The target is the chloroplastic iron-sulfur assembly protein IscA from Arabidopsis thaliana.

Target sequence: SASVPAAPAMEGLKPAISLSENALKHLSKMRSERGEDLCLRIGVKQGGCSGMSYTMDFENRANARPDDSTIEYQGFTIVCDPKSMLFLFGMQLDYSDALIGGGFSFSNPNATQTCGCGKSFAAEM

Starting nanobody, numbered sequentially along the chain: QLQLVESGGGLVQAGGSMRLSCAASRNISDYVMGWHRQAPGKQRELVAKIIFSDTTYADSVKGRFTISRDNTKNTVYLQMNSLKVEDTAVYYCAARSLFGSETYWGQGTQVTVSS

A model of the two together, with the target as the first chain:
């Protein structure tokens, strides 16, 4: 029979996109310094060295669309359009403030190949 | 694209002071900003960086150099005090946006410390 398995049994339900301790700390500081109701838009677009590229920016919460996925993670709001979520489900975001080699990094279980820079990936479609 | 232009370099006697400036072509409040230097025959090394109000310095310059920023002028400064001959180098302004991975560099400004 076609049965739907129970929701993944994890240490509490994991969010569709998660933030490392370093990423959460950094993003929270950025939000508090701006004083606005900002959310983090994460997505993908075609392009880059491996075919798909991650996109990322702050945006005002009022710009989120009803069909976006909205993920609340420890008081921080992440917004992702529905097509991008197909590529990003289960991804963890990390951060380094190094000038060279730093920035946000993407640990993406949906990627079959990741560019050496970490900002591009390939996925089975 | 971010453009960075350094100024303020030149010749200075050991023990003296100098202030470098780095003018950015756009708002820098969302950037990690910093200074690197490269002495002849050596690798480029981090001197100082600033992200928001948090600063980091190379051990060789702690207590002598101060990085600061003025976001209203899109400018980053490096105040260099108690200069040593070993501080002689080309000094480069560097920037990376908080969401990006690309590092932008200025053309560099020469600092020469004479004994």
């Amino acid at each position: 029979s076609a049965s739907v398995p129970a929701a993944p049994a994890m240490e509490g339900l994991k969010p569709a996109i998660s933030l490392s301790e370093n990423a959460l700390k950094h993003l929270s500081k950025m939000r508090s310094e701006r004083g606005e109701d900002l959310c983090l838009r994460i997505g993908v677009k075609q392009g880059g060295c491996s075919g798909m590229s991650y996109t990322m920016d702050f945006e005002n919460r009022a710009n989120a669309r009803p069909d976006d996925s909205t993920i609340e993670y420890q008081g921080f709001t992440i917004v992702c359009d529905p097509k991008s979520m197909l590529f990003l489900f289960g991804m963890q975001l990390d951060y380094s403030d190094a000038l060279i080699g730093g920035g946000f990094s993407f640990s993406n279980p949906n990627a079959t190949q990741t560019c050496g820079c970490g900002k591009s990936f390939a996925a089975e479609m | 694209q971010l453009q960075l232009v350094e100024s303020g370099g030149g010749l200075v006697q050991a023990g003296g002071s100098m202030r470098l400036s780095c003018a950015a072509s756009r708002n820098i409040s969302d950037y990690v900003m910093g200074w690197h230097r490269q002495a002849p025959g050596k690798q480029r090394e981090l001197v100082a960086k600033i992200i928001f109000s948090d600063t980091t310095y190379a051990d060789s310059v702690k207590g002598r150099f101060t990085i600061s920023r003025d976001n209203t002028k899109n400018t980053v400064y490096l105040q260099m005090n108690s200069l040593k001959v070993e501080d002689t180098a080309v000094y480069y302004c560097a920037a990376r946006s908080l969401f990006g991975s690309e590092t932008y560099w200025g053309q560099g400004t020469q600092v020469t410390v004479s004994s």

All structures and binding outcomes here are computed predictions, not measurements.

## Variant 1

Problem: What happens when the binder's CDR3 loop is mutated from arginine 96 to leucine?

Solution: The mutation is predicted to be harmless but brings no gain, so the starting sequence remains the working design. Arg96 hydrogen-bonds to the backbone of target Ser96 and Ala98 and rests against Leu99 and Gly102. Leucine keeps only the Gly102 contact. New contacts elsewhere, from binder Val32 to target Asp97 and binder Leu98 to target Tyr95, may compensate.

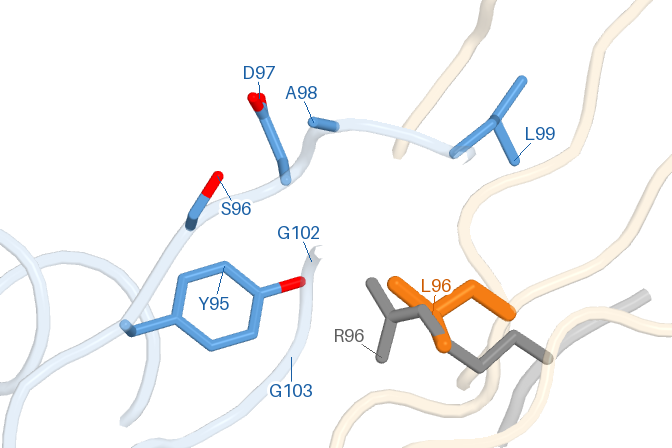
Arginine 96 (gray) to leucine (orange), with target residues in blue, including Ser96, Ala98 and Gly102. The close-ups each come from a single predicted structure, whose polar contacts are dashed; some don't hold up in repeat predictions, and the text doesn't count them.

## Variant 2

Problem: In CDR2, what is the effect of mutating phenylalanine 52 to lysine?

Solution: Lysine is predicted to be harmful and is not kept. Phe52 lies against target His26, Lys29, Met30 and Glu33, all in a helix. The variant cannot be placed reliably, but it plausibly suffers from losing the ring and bringing a positive charge near Lys29.

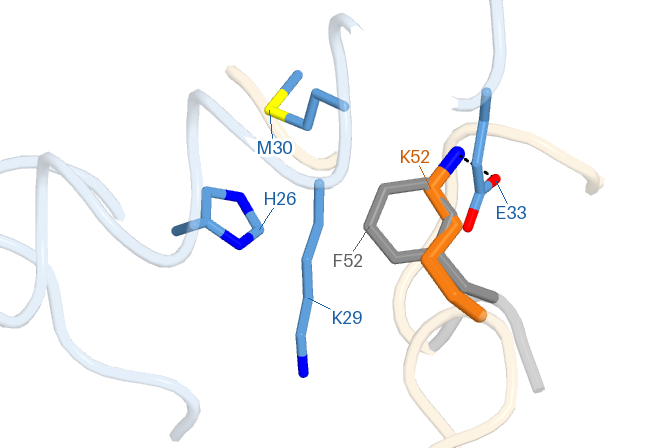
Phenylalanine 52 to lysine, beside target His26, Lys29, Met30 and Glu33.

## Variant 3

Problem: How does the binder fare with aspartate 30 to arginine in CDR1 and alanine 94 to leucine in CDR3?

Solution: The pair is predicted to be harmful and is dropped. Asp30 forms a salt bridge with target Arg34, while Ala94 only grazes target Leu99. The new contacts are uncertain, and charge repulsion, crowding or both could be responsible.

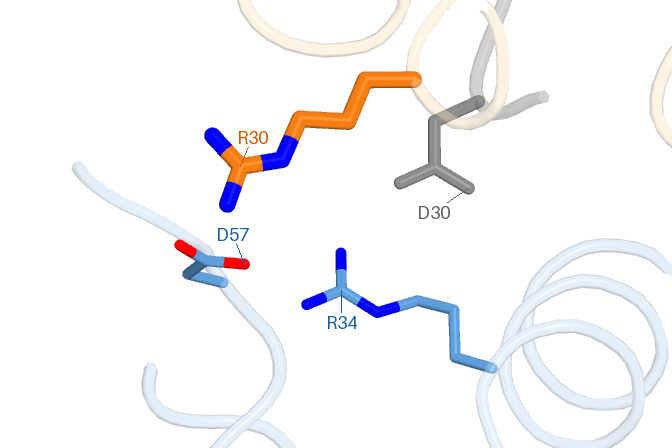
Aspartate 30 to arginine, with target Arg34 and Asp57.

## Variant 4

Problem: What follows from mutating glycine 34 to phenylalanine in CDR1?

Solution: The predicted effect is harmful, so glycine stays. Gly34 sits at the edge of contact with target Leu99. No dependable pose emerges for the variant, but a large ring may take up room that Leu99 needs.

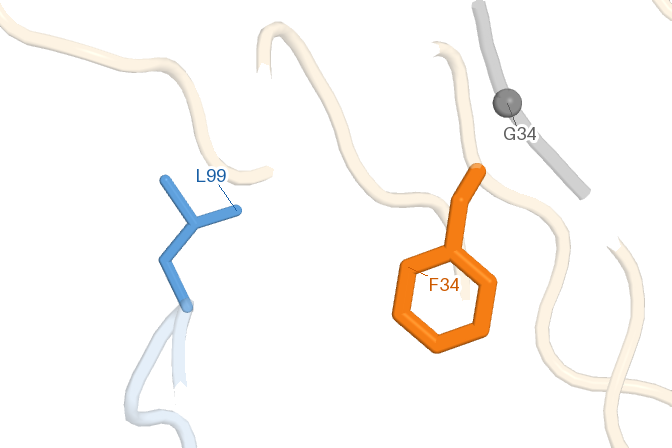
Glycine 34 to phenylalanine, next to target Leu99.

## Variant 5

Problem: What if phenylalanine 52 to histidine in CDR2 is combined with arginine 96 to threonine in CDR3?

Solution: Together they are predicted to be harmful, and neither is retained. The ring facing the target helix becomes smaller and more polar, and threonine is probably too short to copy arginine's bonds to the target backbone. The pose is unresolved, and neither mutation can be blamed alone.

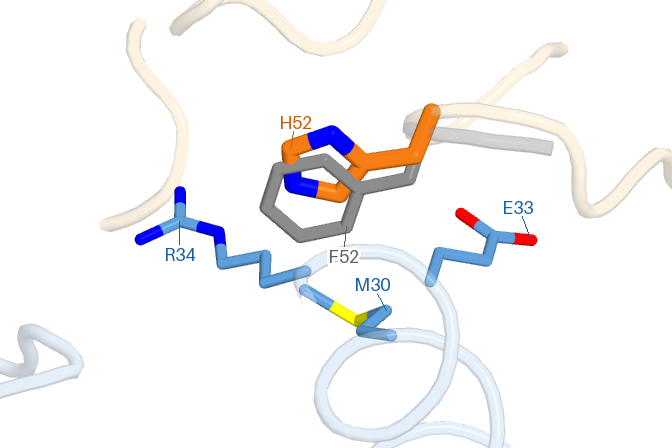
Phenylalanine 52 to histidine near target Met30, Glu33 and Arg34, with the old binder overlaid on the new pose.

## Variant 6

Problem: How does the binder respond to arginine 96 to asparagine?

Solution: Asparagine is predicted to be harmful, so arginine remains. The variant's contacts cannot be trusted. A short polar side chain may offer neither arginine's reach to the target backbone nor the nonpolar surface that arginine and leucine both present to target Gly102.

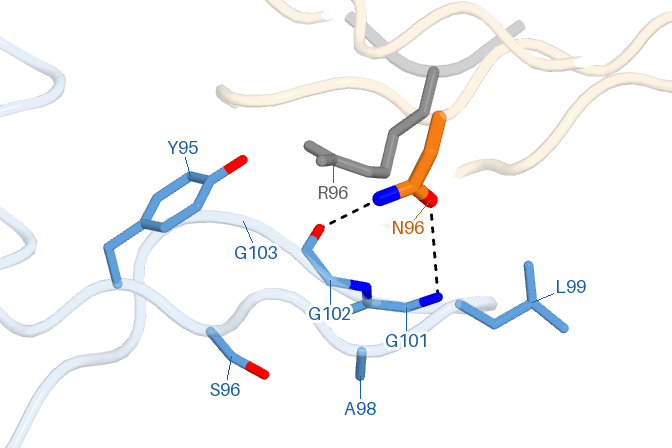
Arginine 96 to asparagine, among target residues including Ser96, Ala98, Leu99 and Gly102.

## Variant 7

Problem: What does alanine 94 to leucine in CDR3 do on its own?

Solution: Alone, it is also predicted to be harmful and is discarded. Like Gly34, binder Ala94 lies just within reach of target Leu99, so crowding is a reasonable guess, though no firm pose supports it. This mutation could account for variant 3, leaving the effect of arginine at binder position 30 unknown.

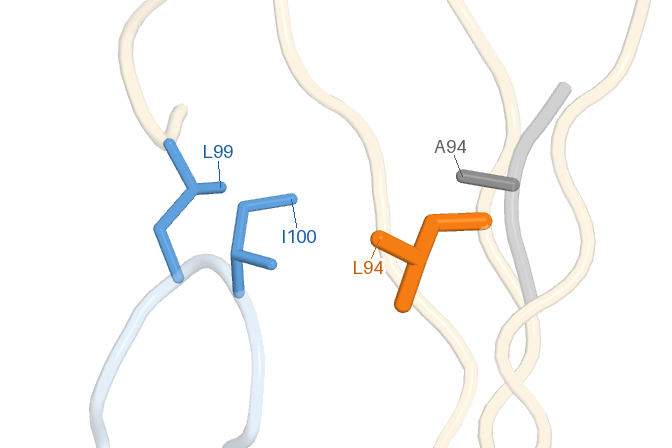
Alanine 94 to leucine, with target Leu99 and Ile100.

## Variant 8

Problem: What comes of mutating phenylalanine 52 to tyrosine in CDR2?

Solution: Tyrosine is predicted to be slightly helpful and enters the working design. It still lies against target Lys29, Met30 and Glu33, though the His26 contact is lost. A ring with a hydroxyl may suit this partly polar helix, but the contacts show no clear source of the gain.

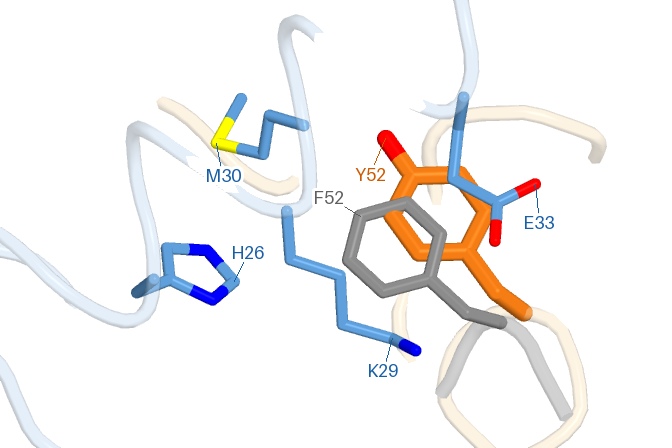
Phenylalanine 52 to tyrosine, beside target His26, Lys29, Met30 and Glu33.

## Variant 9

Problem: With Tyr52 in the binder, what is the result of arginine 96 to tyrosine?

Solution: This mutation is predicted to be very harmful and is rejected. In the working design, Arg96 bonds to the backbone of target Ser96 and Ala98 and touches Gly102. Tyrosine's placement is uncertain, but its rigid ring may not fit where arginine and leucine can.

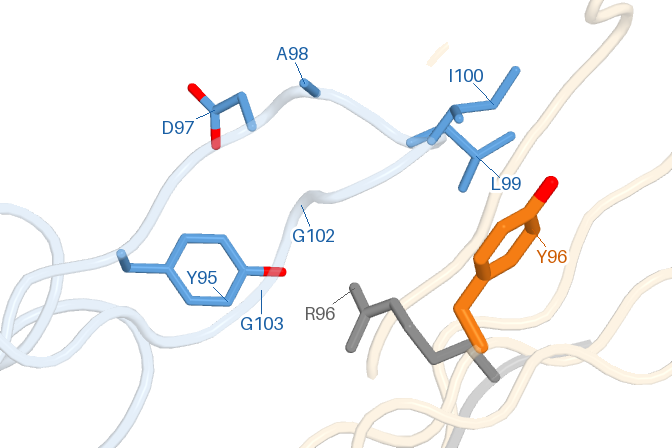
Arginine 96 to tyrosine, among target residues including Tyr95, Ala98, Leu99 and Gly102.

## Variant 10

Problem: How does tyrosine 52 to glycine affect the working design?

Solution: A harmful effect is predicted, and Tyr52 stays. Glycine has no side chain to cover target Lys29, Met30 and Glu33, and it may also loosen CDR2. Both explanations are inferences, since the variant has no reliable pose.

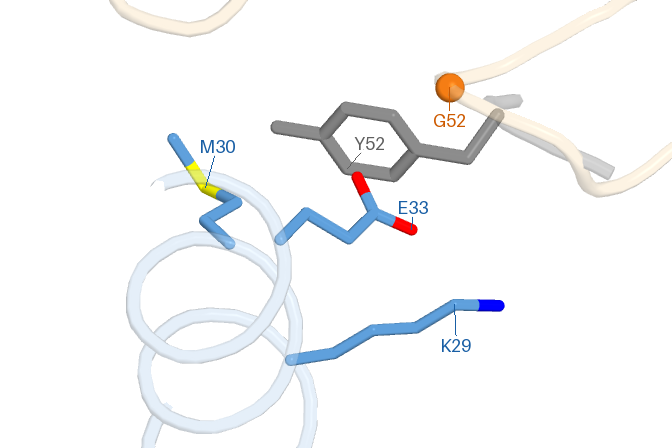
Tyrosine 52 to glycine, with target Lys29, Met30 and Glu33.

## Variant 11

Problem: What happens with serine 29 to glycine in CDR1 plus leucine 98 to phenylalanine in CDR3?

Solution: The combination is predicted to be helpful, and both mutations join the working design. Binder Leu98 touches target Met30, whereas Phe98 reaches His26 as well. Binder position 29 makes no lasting contact before or after. Broader packing by the ring is the likelier cause, although glycine could contribute through loop shape.

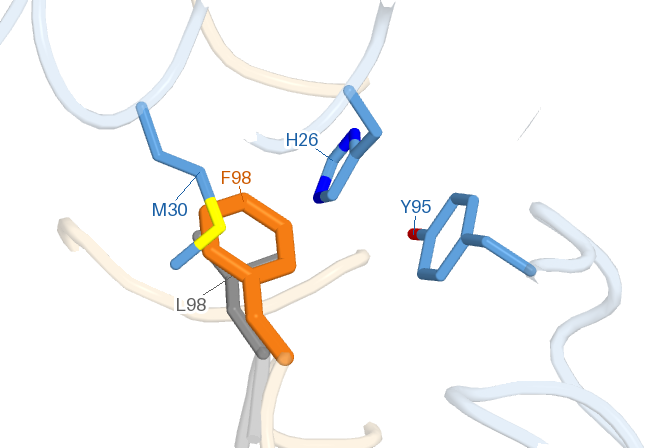
Leucine 98 to phenylalanine, with target His26, Met30 and Tyr95.

## Variant 12

Problem: What is the outcome of valine 32 to methionine in CDR1 with aspartate 54 to glutamine in CDR2?

Solution: These mutations are predicted to be harmful together and are left behind. Met32 keeps valine's contact with target Leu99 and adds Asp97. Gln54 still touches target Lys29 but, being neutral, loses aspartate's salt bridge.

Elsewhere, binder Asp30 loses its bridge to target Arg34, binder Lys49 gains one to target Asp97, and binder Ile51 and Tyr52 shift partners. Lost charge pairing along the helix may outweigh the gains, though neither mutation is tested alone.

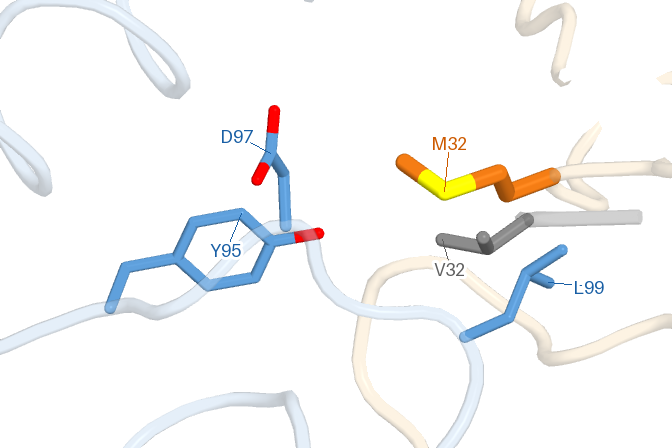
Valine 32 to methionine, with target Tyr95, Asp97 and Leu99.

## Variant 13

Problem: In CDR3, what does mutating alanine 95 to phenylalanine do?

Solution: It is predicted to be helpful and is carried forward. Either residue merely brushes target Leu99, so direct contact does not explain the gain. Binder Lys49 gains a salt bridge to target Asp97, and binder Tyr52 now hydrogen-bonds to target His26, including its backbone. Meanwhile, binder Phe99 and Ser101 lose touch with target Met30 and Lys119, respectively. The ring may act indirectly by adjusting how the loops sit.

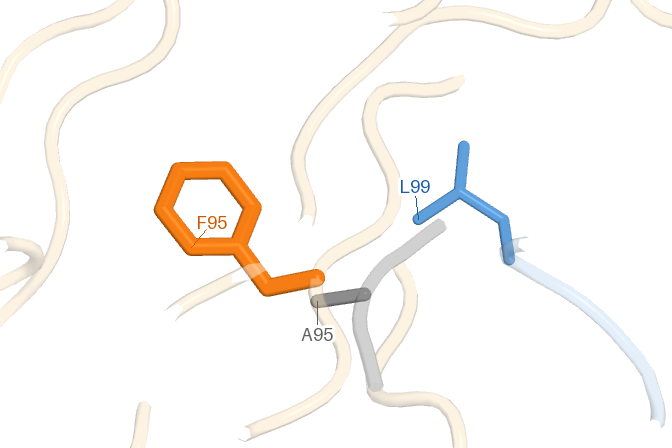
Alanine 95 to phenylalanine, near target Leu99.

## Variant 14

Problem: How do lysine 49 to histidine in CDR2 and glycine 100 to tryptophan in CDR3 fare together?

Solution: The prediction is that they are harmless but no improvement, so the working design is unchanged. His49 keeps the bond to target Asp97's backbone and the Leu99 contact, but loses the salt bridge to Asp97. Gly100 skims target Gly102 and Gly103, whereas Trp100 meets target Tyr54, Thr55, Met56, Phe106 and Lys119.

Binder Ile51, Ser53 and Arg96 also gain contacts, while binder Arg69 loses its salt bridge to target Glu33. The gains and losses may cancel.

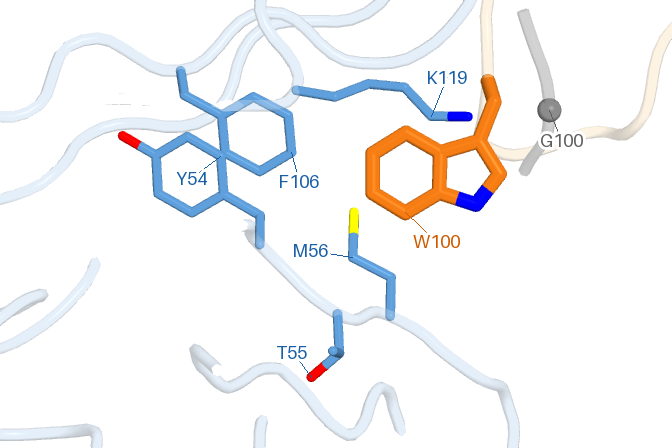
Glycine 100 to tryptophan, with target Tyr54, Thr55, Met56, Phe106 and Lys119.

## What the predictions favor

The best design is variant 13, which carries serine 29 to glycine, phenylalanine 52 to tyrosine, alanine 95 to phenylalanine and leucine 98 to phenylalanine. Its predicted binding is far better than the starting design's, with moderate confidence in the modelled interface.

Final sequence: QLQLVESGGGLVQAGGSMRLSCAASRNIGDYVMGWHRQAPGKQRELVAKIIYSDTTYADSVKGRFTISRDNTKNTVYLQMNSLKVEDTAVYYCAFRSFFGSETYWGQGTQVTVSS

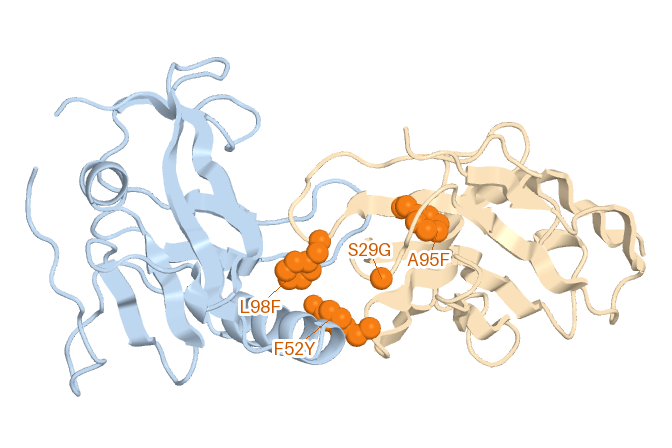
The final complex, with the target pale blue, the binder pale orange and the mutated side chains as orange spheres.

The predictions favor aromatic side chains at binder positions 52 and 98, against target His26 and Met30, and phenylalanine at 95, apparently as indirect support. Binder Phe99, never varied, covers a largely hydrophobic patch including target Leu40, Met56, Phe58 and Phe104. Complementary charges line the helix, where binder Asp30, Asp54 and Arg69 pair with target Arg34, Lys29 and Glu33, respectively.

At the target loop, binder Lys49 pairs with Asp97, while binder Arg96 and Thr103 bond to the backbone. Leucine is tolerated at binder position 96, but asparagine and especially tyrosine are disfavored. The predictions also favor keeping binder positions 34 and 94 small beside target Leu99, avoiding lysine or glycine at 52, and probably preserving the salt bridges to the helix.